Interviewer: The target is adenosylcobinamide kinase from Serinicoccus: MTSTLVLGSADSGVARHAASLLRGHDAVTCLVTASPPVPAGIADFRERLGQMPGERPEGWTEVPVTSLSMALLASRRPVLVSSVPDWLWSVVESEGLWDDPRAAARHMEPMLEEAAVALRAVPFDVVLVSNEPAAPTASDDRDALLLAELLGVANTRLSAACAQVHVVTAGRVLDLSGARPVPAG

The starting nanobody, numbered sequentially along its chain, is: QVQLVESGGGSVQAGGSLRLSCVASGDTDSIYVMGWFRQAPGKEREGVAALNVVFGDTYYADSVKGRFTVSLDNAKNTVYLQMNSLKPEDTALYYCAATKTVVLNYLDPEEYDYWGQGTQVTVSA

Co-folded model of the target and the binder:
């Protein structure tokens, strides 16, 4: 049993690689975000993250995610978390927290901790697909900056909780699982 | 509306230490970022140290890394700047600042909405 965080941009092959890690299983639960409306303030930034199109084998069951930790703990089969950025967007959007960065961050912090605990506790394979945010620019609006910060925090927390970390870039898979973590600031 | 009041400034010999305090009042539950800035006569205001009040990440100007430490006491709505190994070039008016929004650069004064009155730090050779 292992947990793997797979990082990559859209069209990097990140979704294909993530699916390949679970290919030996015919019964996988794919956690997806119901297609929420994209907030106008982050539409351009979301495009730059390169959101992951669905590249999963047919026959794997798709389940809408609401709480990542609850979905992990409820599963008895391998789990594919299809998009960490989409999950974060859906949480901030559903809680109505775009205009209150402190509240959004305080809401997200325990959810990430609970997810980290669940990732260490479950007895089945878990693969999470995420992206490293591009460096935000002065032209990005406030919502894009918030999402970039939350995603950076989420990737760091999930990376620390997973047994494996893979980066998909330039058509290649780089294994960072043994890399030295950045010291706490 | 947020109000910030600094204290702890003074005169000290080079190599000495000071601890600055900044007490936030008003709508403090929405503060997301707090920081310390300084301005020497004839110079522009520059970032010294800052932190995210939720995640605890800290940011320092290269000129103060290893000598200064920013910290937060949430129960007292107070941010501190511990300044060790002080040098004459640290002489400046030190400001506390805060914002309710995300920032691109934690050490950029233009990103901050609320400011204190400043407290003077003077370091003699």
């Amino acid at each position: 049993m292992t947990s793997t965080l797979v990082l990559g941009s859209a069209d990097s092959g990140v979704a294909r690689h993530a699916a390949s890690l679970l290919r030996g299983h015919d019964a996988v639960t794919c956690l997806v975000t119901a297609s929420p409306p994209v907030p106008a303030g982050i539409a351009d930034f979301r495009e730059r993250l390169g959101q992951m199109p669905g590249e999963r084998p047919e026959g794997w069951t798709e389940v809408p995610v609401t709480s990542l930790s609850m979905a992990l703990l409820a599963s008895r089969r391998p789990v594919l978390v299809s998009s960490v950025p989409d999950w974060l967007w859906s949480v901030v959007e559903s809680e109505g927290l775009w205009d209150d960065p402190r509240a959004a961050a305080r809401h997200m912090e325990p959810m990430l901790e609970e997810a980290a605990v669940a990732l260490r506790a479950v007895p089945f394979d878990v693969v999470l697909v995420s992206n490293e945010p591009a460096a935000p620019t002065a032209s990005d609006d406030r919502d894009a900056l918030l999402l970039a910060e939350l995603l950076g925090v989420a990737n760091t927390r999930l990376s620390a909780a997973c047994a494996q970390v893979h980066v998909v870039t330039a058509g290649r898979v780089l294994d960072l699982s043994g890399a030295r973590p950045v010291p706490a600031g | 509306q947020v109000q910030l009041v600094e204290s702890g400034g003074g005169s000290v010999q080079a190599g000495g230490s000071l601890r600055l305090s900044c007490v936030a009042s008003g709508d403090t539950d929405s503060i997301y970022v707090m920081g310390w800035f300084r301005q020497a006569p004839g110079k522009e205001r520059e970032g010294v140290a800052a932190l995210n009040v939720v995640f605890g990440d800290t940011y320092y100007a290269d000129s103060v890394k290893g000598r200064f430490t920013v910290s937060l006491d949430n129960a007292k709505n107070t941010v501190y700047l511990q300044m060790n190994s002080l040098k004459p070039e640290d002489t400046a008016l030190y400001y506390c600042a805060a914002t309710k929004t995300v920032v691109l650069n934690y050490l950029d004064p233009e990103e901050y909405d609320y400011w204190g009155q400043g407290t003077q730090v003077t370091v003699s050779a």

Designer: However plausible they look, all the structures and binding effects here are computed, not measured.

Interviewer: Assess whether I31V+T101N damages predicted binding to the target.

Designer: It doesn't; predicted binding improves. In CDR1, Val31 keeps isoleucine's backbone hydrogen bond to target Arg102. In CDR3, Thr101 only rested against target Arg142, while Asn101 also hydrogen-bonds to it. An amide suits arginine's donors, though either change could be responsible. This mutant becomes the incumbent, the best design so far.

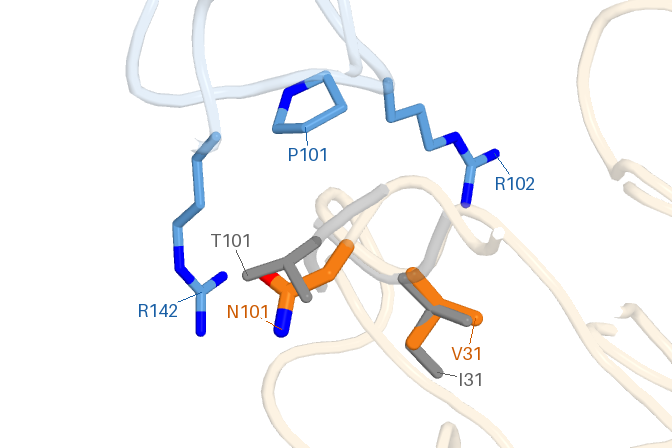
T101N and I31V by target Pro101, Arg102 and Arg142, with old side chains gray, new ones orange and target residues blue. Here and below, any dashes link polar atoms that lie close in one sampled model; the discussion ignores those that don't recur across predictions.

Interviewer: Tell me if F55W+V102M compromises modelled binding.

Designer: Yes, predicted binding is compromised. In CDR2, the larger Trp55 reaches target Met108 and Arg157 but leaves Leu150. In CDR3, Met102 trades target Glu149 for Arg142, and binder Tyr106 loses its hydrogen bond to Glu149. Extra bulk may disturb the fit.

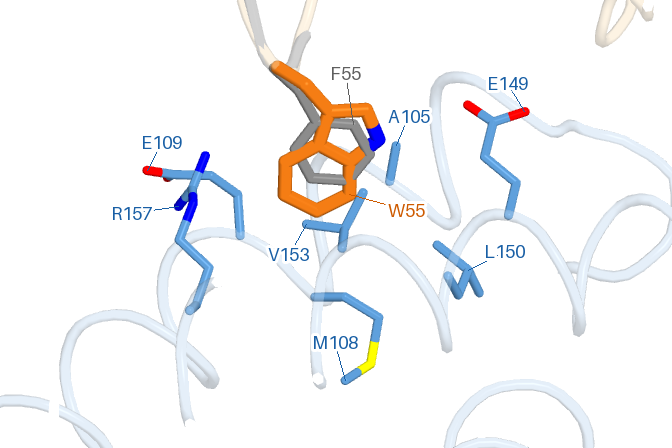
F55W among target Ala105, Met108, Glu109, Leu150, Val153 and Arg157.

Interviewer: Is V54L+Y106R predicted to bind more tightly, and so worth synthesizing?

Designer: No, it's predicted to bind far worse, and no reliable pose emerges. Val54 in CDR2 sat against target Arg102, Ala105 and Arg106, and Tyr106 in CDR3 hydrogen-bonded to target Glu149. Without new contacts to inspect, I can't apportion the blame.

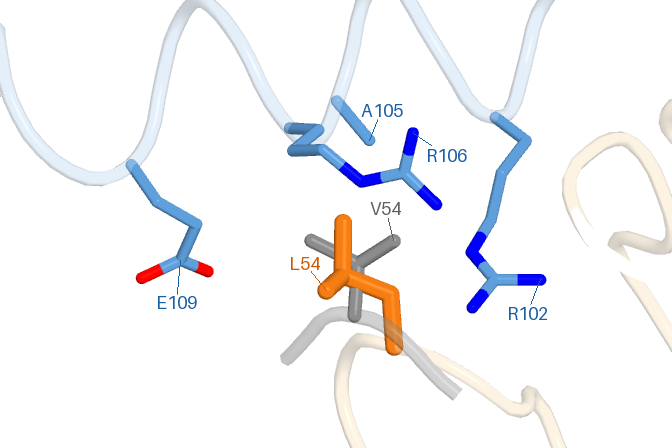
V54L beside target Arg102, Ala105, Arg106 and Glu109.

Interviewer: Give me a call on T28M+Y32F: keep, cut, or indifferent?

Designer: Cut; modelled binding worsens. In CDR1, Met28 keeps threonine's backbone bond to target Arg102. Phe32 still lies against target Pro101, Arg102 and Ala105, but lacks the hydroxyl that bonded to Glu149. Binder Asp57 also ends up near that glutamate, like charge facing like. I suspect the missing hydroxyl, though it isn't isolated.

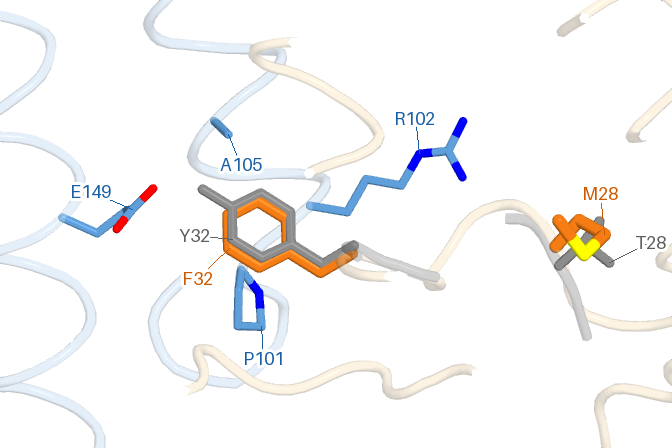
Y32F and T28M near target Pro101, Arg102, Ala105 and Glu149.

Interviewer: Is Y32G expected to make this a weaker binder?

Designer: Yes, far weaker in the prediction, with no dependable placement. Glycine removes both the ring that covered a patch of target helix and the hydroxyl that reached Glu149. As a lone change, it points to binder Tyr32 as an anchor.

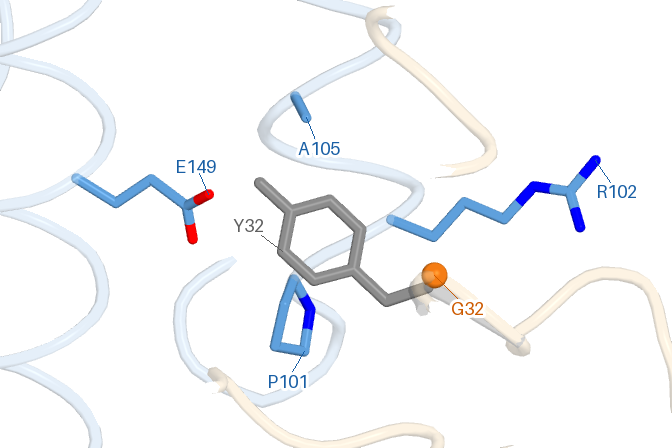
Y32G laid onto the earlier pose, by target Pro101, Arg102, Ala105 and Glu149.

Interviewer: Is T28D+N52R predicted to be stronger or weaker than the incumbent?

Designer: Stronger, as computed. Asn52 in CDR2 hardly reached target Glu149, whereas the long, positive Arg52 lies against it and forms a salt bridge. Asp28 retains the backbone bond to target Arg102. The bridge plausibly outweighs the contacts lost, including binder Tyr106's bond to Glu149. Both changes carry forward.

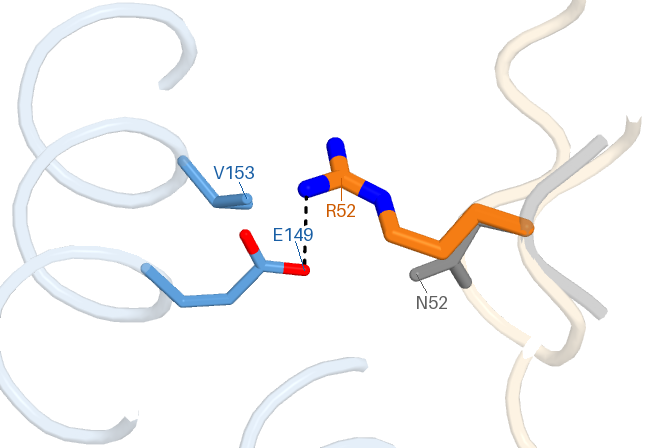
N52R with target Glu149 and Val153.

Interviewer: Assess whether V53D damages modelled binding.

Designer: It doesn't; binding is predicted to improve. Val53 in CDR2 merely leaned on target Arg102, and aspartate answers that positive charge with a salt bridge. Binder Ser30 gains a hydrogen bond to target Asp100, while binder Asp28 loses its backbone bond. This is the new incumbent.

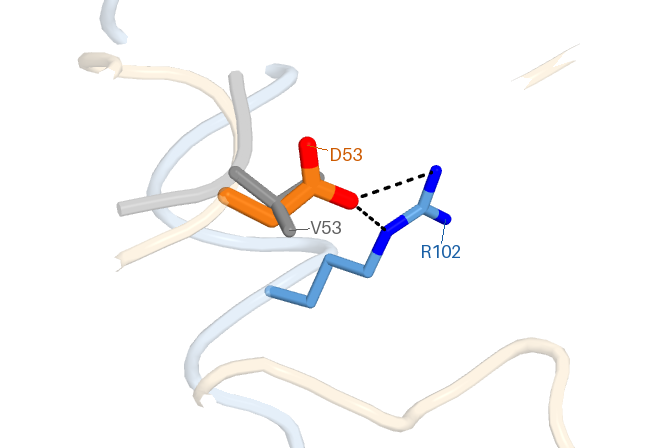
V53D next to target Arg102.

Interviewer: Does V54I+V102P compromise predicted binding?

Designer: No, modelled binding is intact, at about the same level. Ile54 adds target Arg102 to valine's contacts, and Pro102 exchanges target Glu149 for Arg142. Binder Tyr106 regains its hydrogen bond, but Ser30 and Asn101 lose theirs. The gains and losses may cancel, and the incumbent stays.

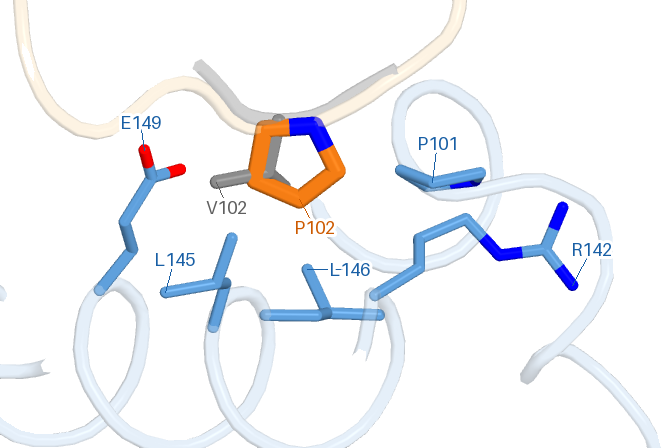
V102P among target Pro101, Arg142, Leu145, Leu146 and Glu149.

Interviewer: Would R52N+L104S be worth making, going by its predicted affinity?

Designer: No, it's expected to bind far worse. Asn52 gives up the salt bridge to target Glu149. In CDR3, Leu104 lay along the target loop of Pro136, Thr137 and Ala138, while little Ser104 just grazes Leu145. Either loss could matter.

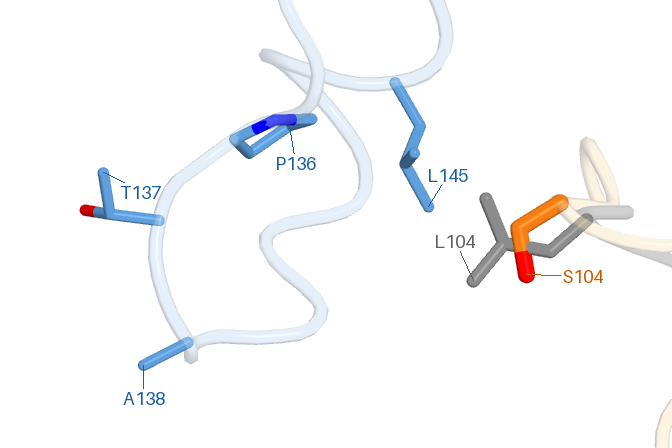
L104S near target Pro136, Thr137, Ala138 and Leu145.

Interviewer: Keep, cut, or indifferent on V54P?

Designer: Cut; predicted binding falls sharply, leaving no trustworthy pose. Binder Val54 fitted against target Ala105, Arg106 and Glu109. Proline restricts the backbone and removes its amide hydrogen, so it may distort CDR2.

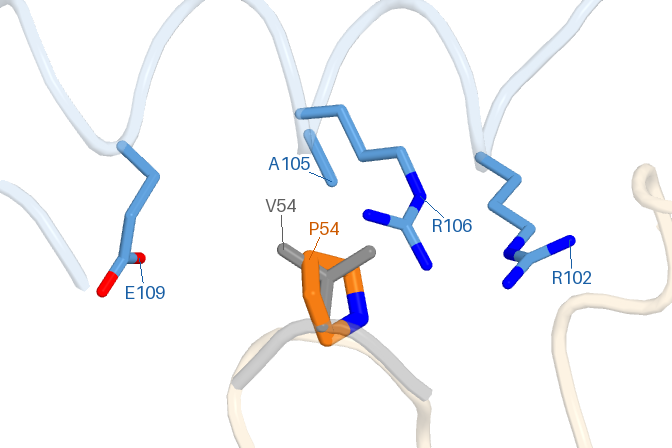
V54P by target Arg102, Ala105, Arg106 and Glu109.

Interviewer: Is D53N expected to weaken the binder?

Designer: Yes, greatly, according to the prediction, and the pose becomes uncertain. Asparagine has roughly aspartate's shape but no charge for the salt bridge to target Arg102. That can't be the whole explanation, since neutral valine held a pose here earlier.

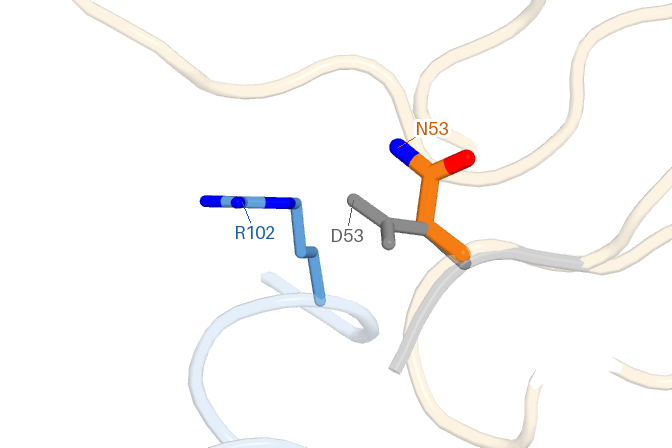
D53N laid onto the earlier pose, beside target Arg102.

Interviewer: Is L104T computed to be stronger or weaker than the incumbent?

Designer: Neither; it's predicted to be about on par, so the incumbent stands. Thr104 touches only Thr137 of the target loop, and binder Asn101 loses its bond to target Arg142. Neither that bond nor leucine's full reach seems essential, which casts more suspicion on R52N in the R52N+L104S mutant.

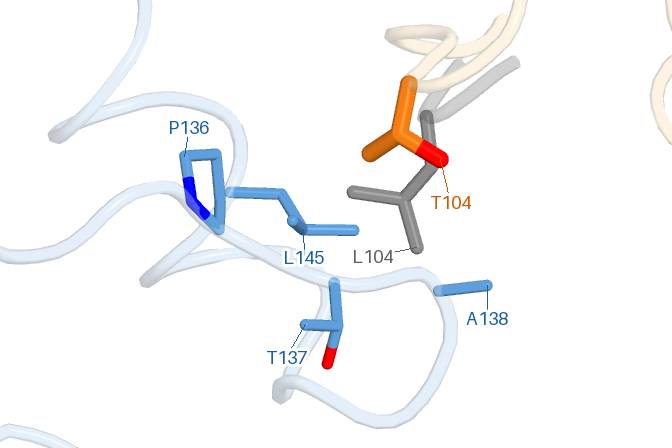
L104T near target Pro136, Thr137, Ala138 and Leu145.

Interviewer: Assess whether Y32R+Y106N damages predicted binding.

Designer: It does; computed binding suffers badly, with no convincing pose. Binder Tyr106 was only brushing target Glu149, so losing Tyr32 is the likelier cause. Arginine could in principle pair with Glu149, but it replaces a well-seated ring and brings positive charge near target Arg102.

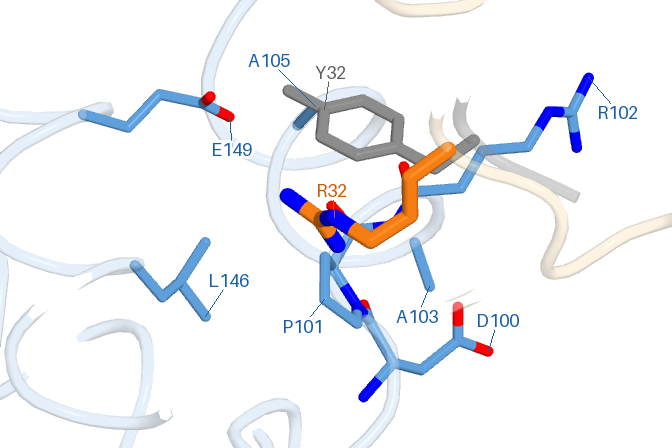
Y32R laid onto the earlier pose, among target Asp100, Pro101, Arg102, Ala105 and Glu149.

Interviewer: Tell me if D53G+K100P compromises modelled binding.

Designer: Yes, the prediction is worse. Gly53 has no lasting contact in place of the salt bridge to target Arg102, and binder Ser30 loses its hydrogen bond, although Asp28 recovers its own. In CDR3, Pro100 skims target Pro101 just as lysine did. The contacts implicate glycine, but proline could also affect the loop's shape.

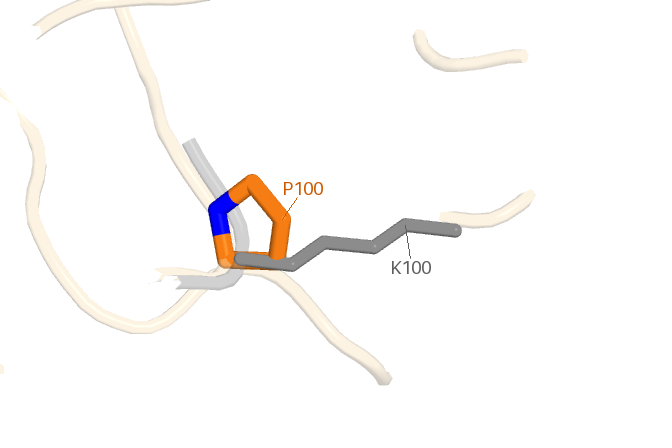
K100P, with no target residue close enough to be drawn.

Interviewer: Is Y32N+V54S worth synthesizing if my goal is higher predicted affinity?

Designer: No, it's expected to bind much worse, and it can't be placed with confidence. Small polar side chains replace the binder's ring and valine, which both touched target Ala105. They probably cover that helix poorly, though I can't separate their effects.

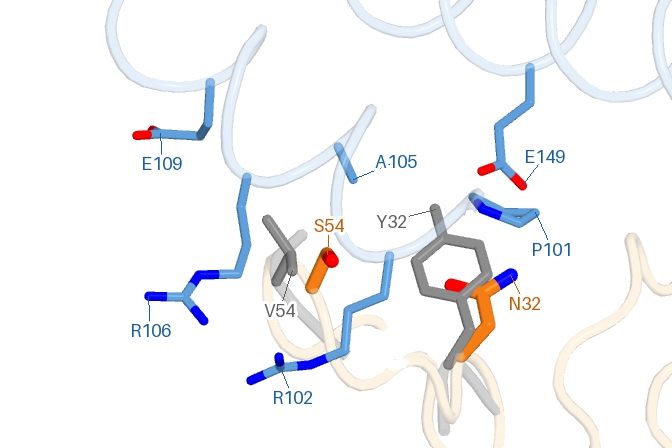
Y32N and V54S laid onto the earlier pose, by target Pro101, Arg102, Ala105, Arg106, Glu109 and Glu149.

Interviewer: What's your call on R52N+N101K?

Designer: Cut; modelled binding is far worse. Asn52 loses hold of target Glu149, and Lys101 lacks the hydrogen bond to target Arg142, whose charge it may repel. The pose shifts, and binder Tyr32 slips off target Arg102 and Ala105. Both mutants containing R52N fare very poorly in the predictions, though each has another change.

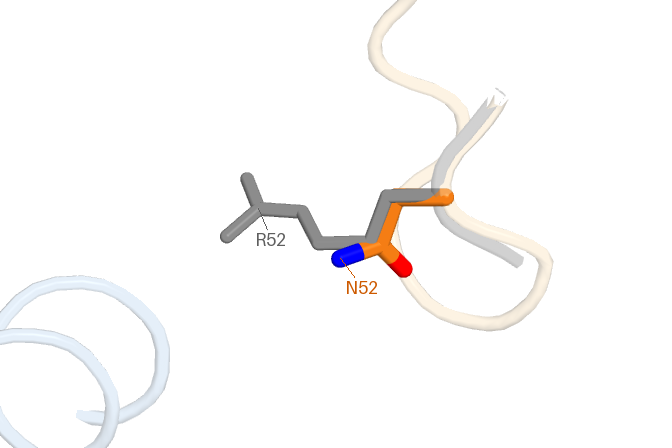
R52N, with the old binder laid onto the new pose and no target residue close enough to be drawn.

Interviewer: Is R52Y expected to make it a weaker binder?

Designer: Yes, it's predicted to be far weaker, with no settled pose. Tyrosine can't replace arginine's salt bridge to target Glu149, and its rigid ring may fit badly where a flexible chain lay.

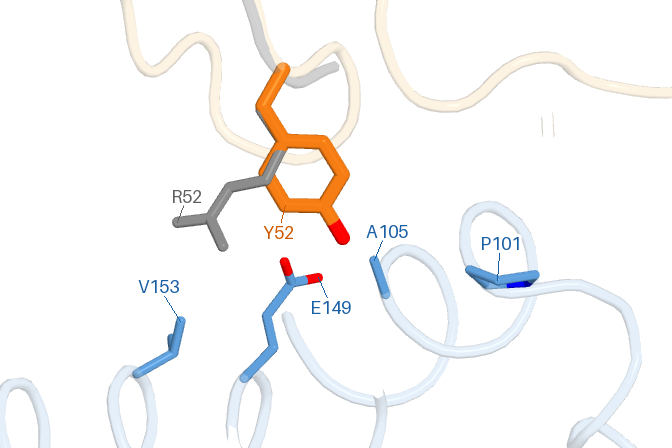
R52Y laid onto the earlier pose, near target Pro101, Ala105, Glu149 and Val153.

Interviewer: Is D53Y predicted to be stronger or weaker than the incumbent?

Designer: Neither; the two are computed to be about level, and the incumbent remains. Tyr53 lies against target Arg102 in place of the salt bridge. Binder Asp28 regains its backbone bond, while Asn101 loses its bond to target Arg142. Aromatic rings pair well with arginine, so packing may substitute for charge, and asparagine may supply too little of either.

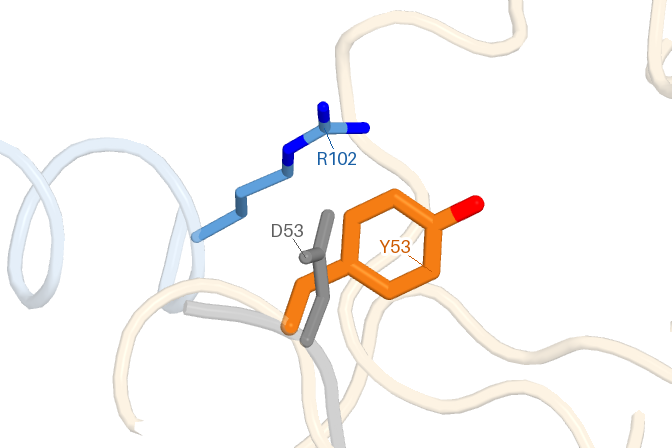
D53Y against target Arg102.

Interviewer: Which design comes out best overall?

Designer: The one carrying T28D+I31V+N52R+V53D+T101N. It's predicted to bind far better than the start, with moderate confidence in the modelled interface. Its sequence is: QVQLVESGGGSVQAGGSLRLSCVASGDDDSVYVMGWFRQAPGKEREGVAALRDVFGDTYYADSVKGRFTVSLDNAKNTVYLQMNSLKPEDTALYYCAATKNVVLNYLDPEEYDYWGQGTQVTVSA

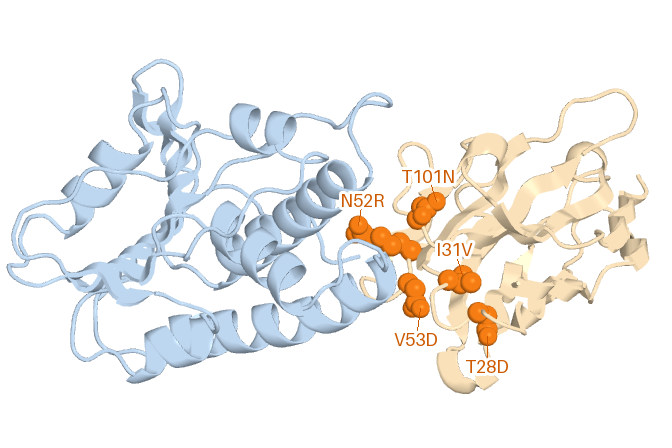
The whole final complex, target pale blue and binder pale orange, with side chains that differ from the start as orange spheres.

Interviewer: What does this target want from a binder?

Designer: The predictions favor a grip on two charged helix residues, target Glu149 and Arg102. Binder Arg52 pairs with the glutamate, and Asp53 pairs with the arginine, where a tyrosine does about as well. Binder Tyr32 spans both, its ring against Pro101, Arg102 and Ala105 and its hydroxyl on Glu149.

Around that core, they favor hydrophobic side chains of moderate size: binder Val54 and Phe55 around target Ala105 and Glu109, and binder Val102 against target Leu145 and Leu146. Isoleucine at 54 with proline at 102 is tolerated, as is threonine at 104. Binder Asn101 offers a hydrogen bond to target Arg142, but that bond appears dispensable.

They argue against replacing binder Tyr32 or Arg52, and against asparagine at 53 or proline at 54. On evidence from paired changes only, they also discourage glycine at 53, lysine at 101 and extra bulk at 55 and 102.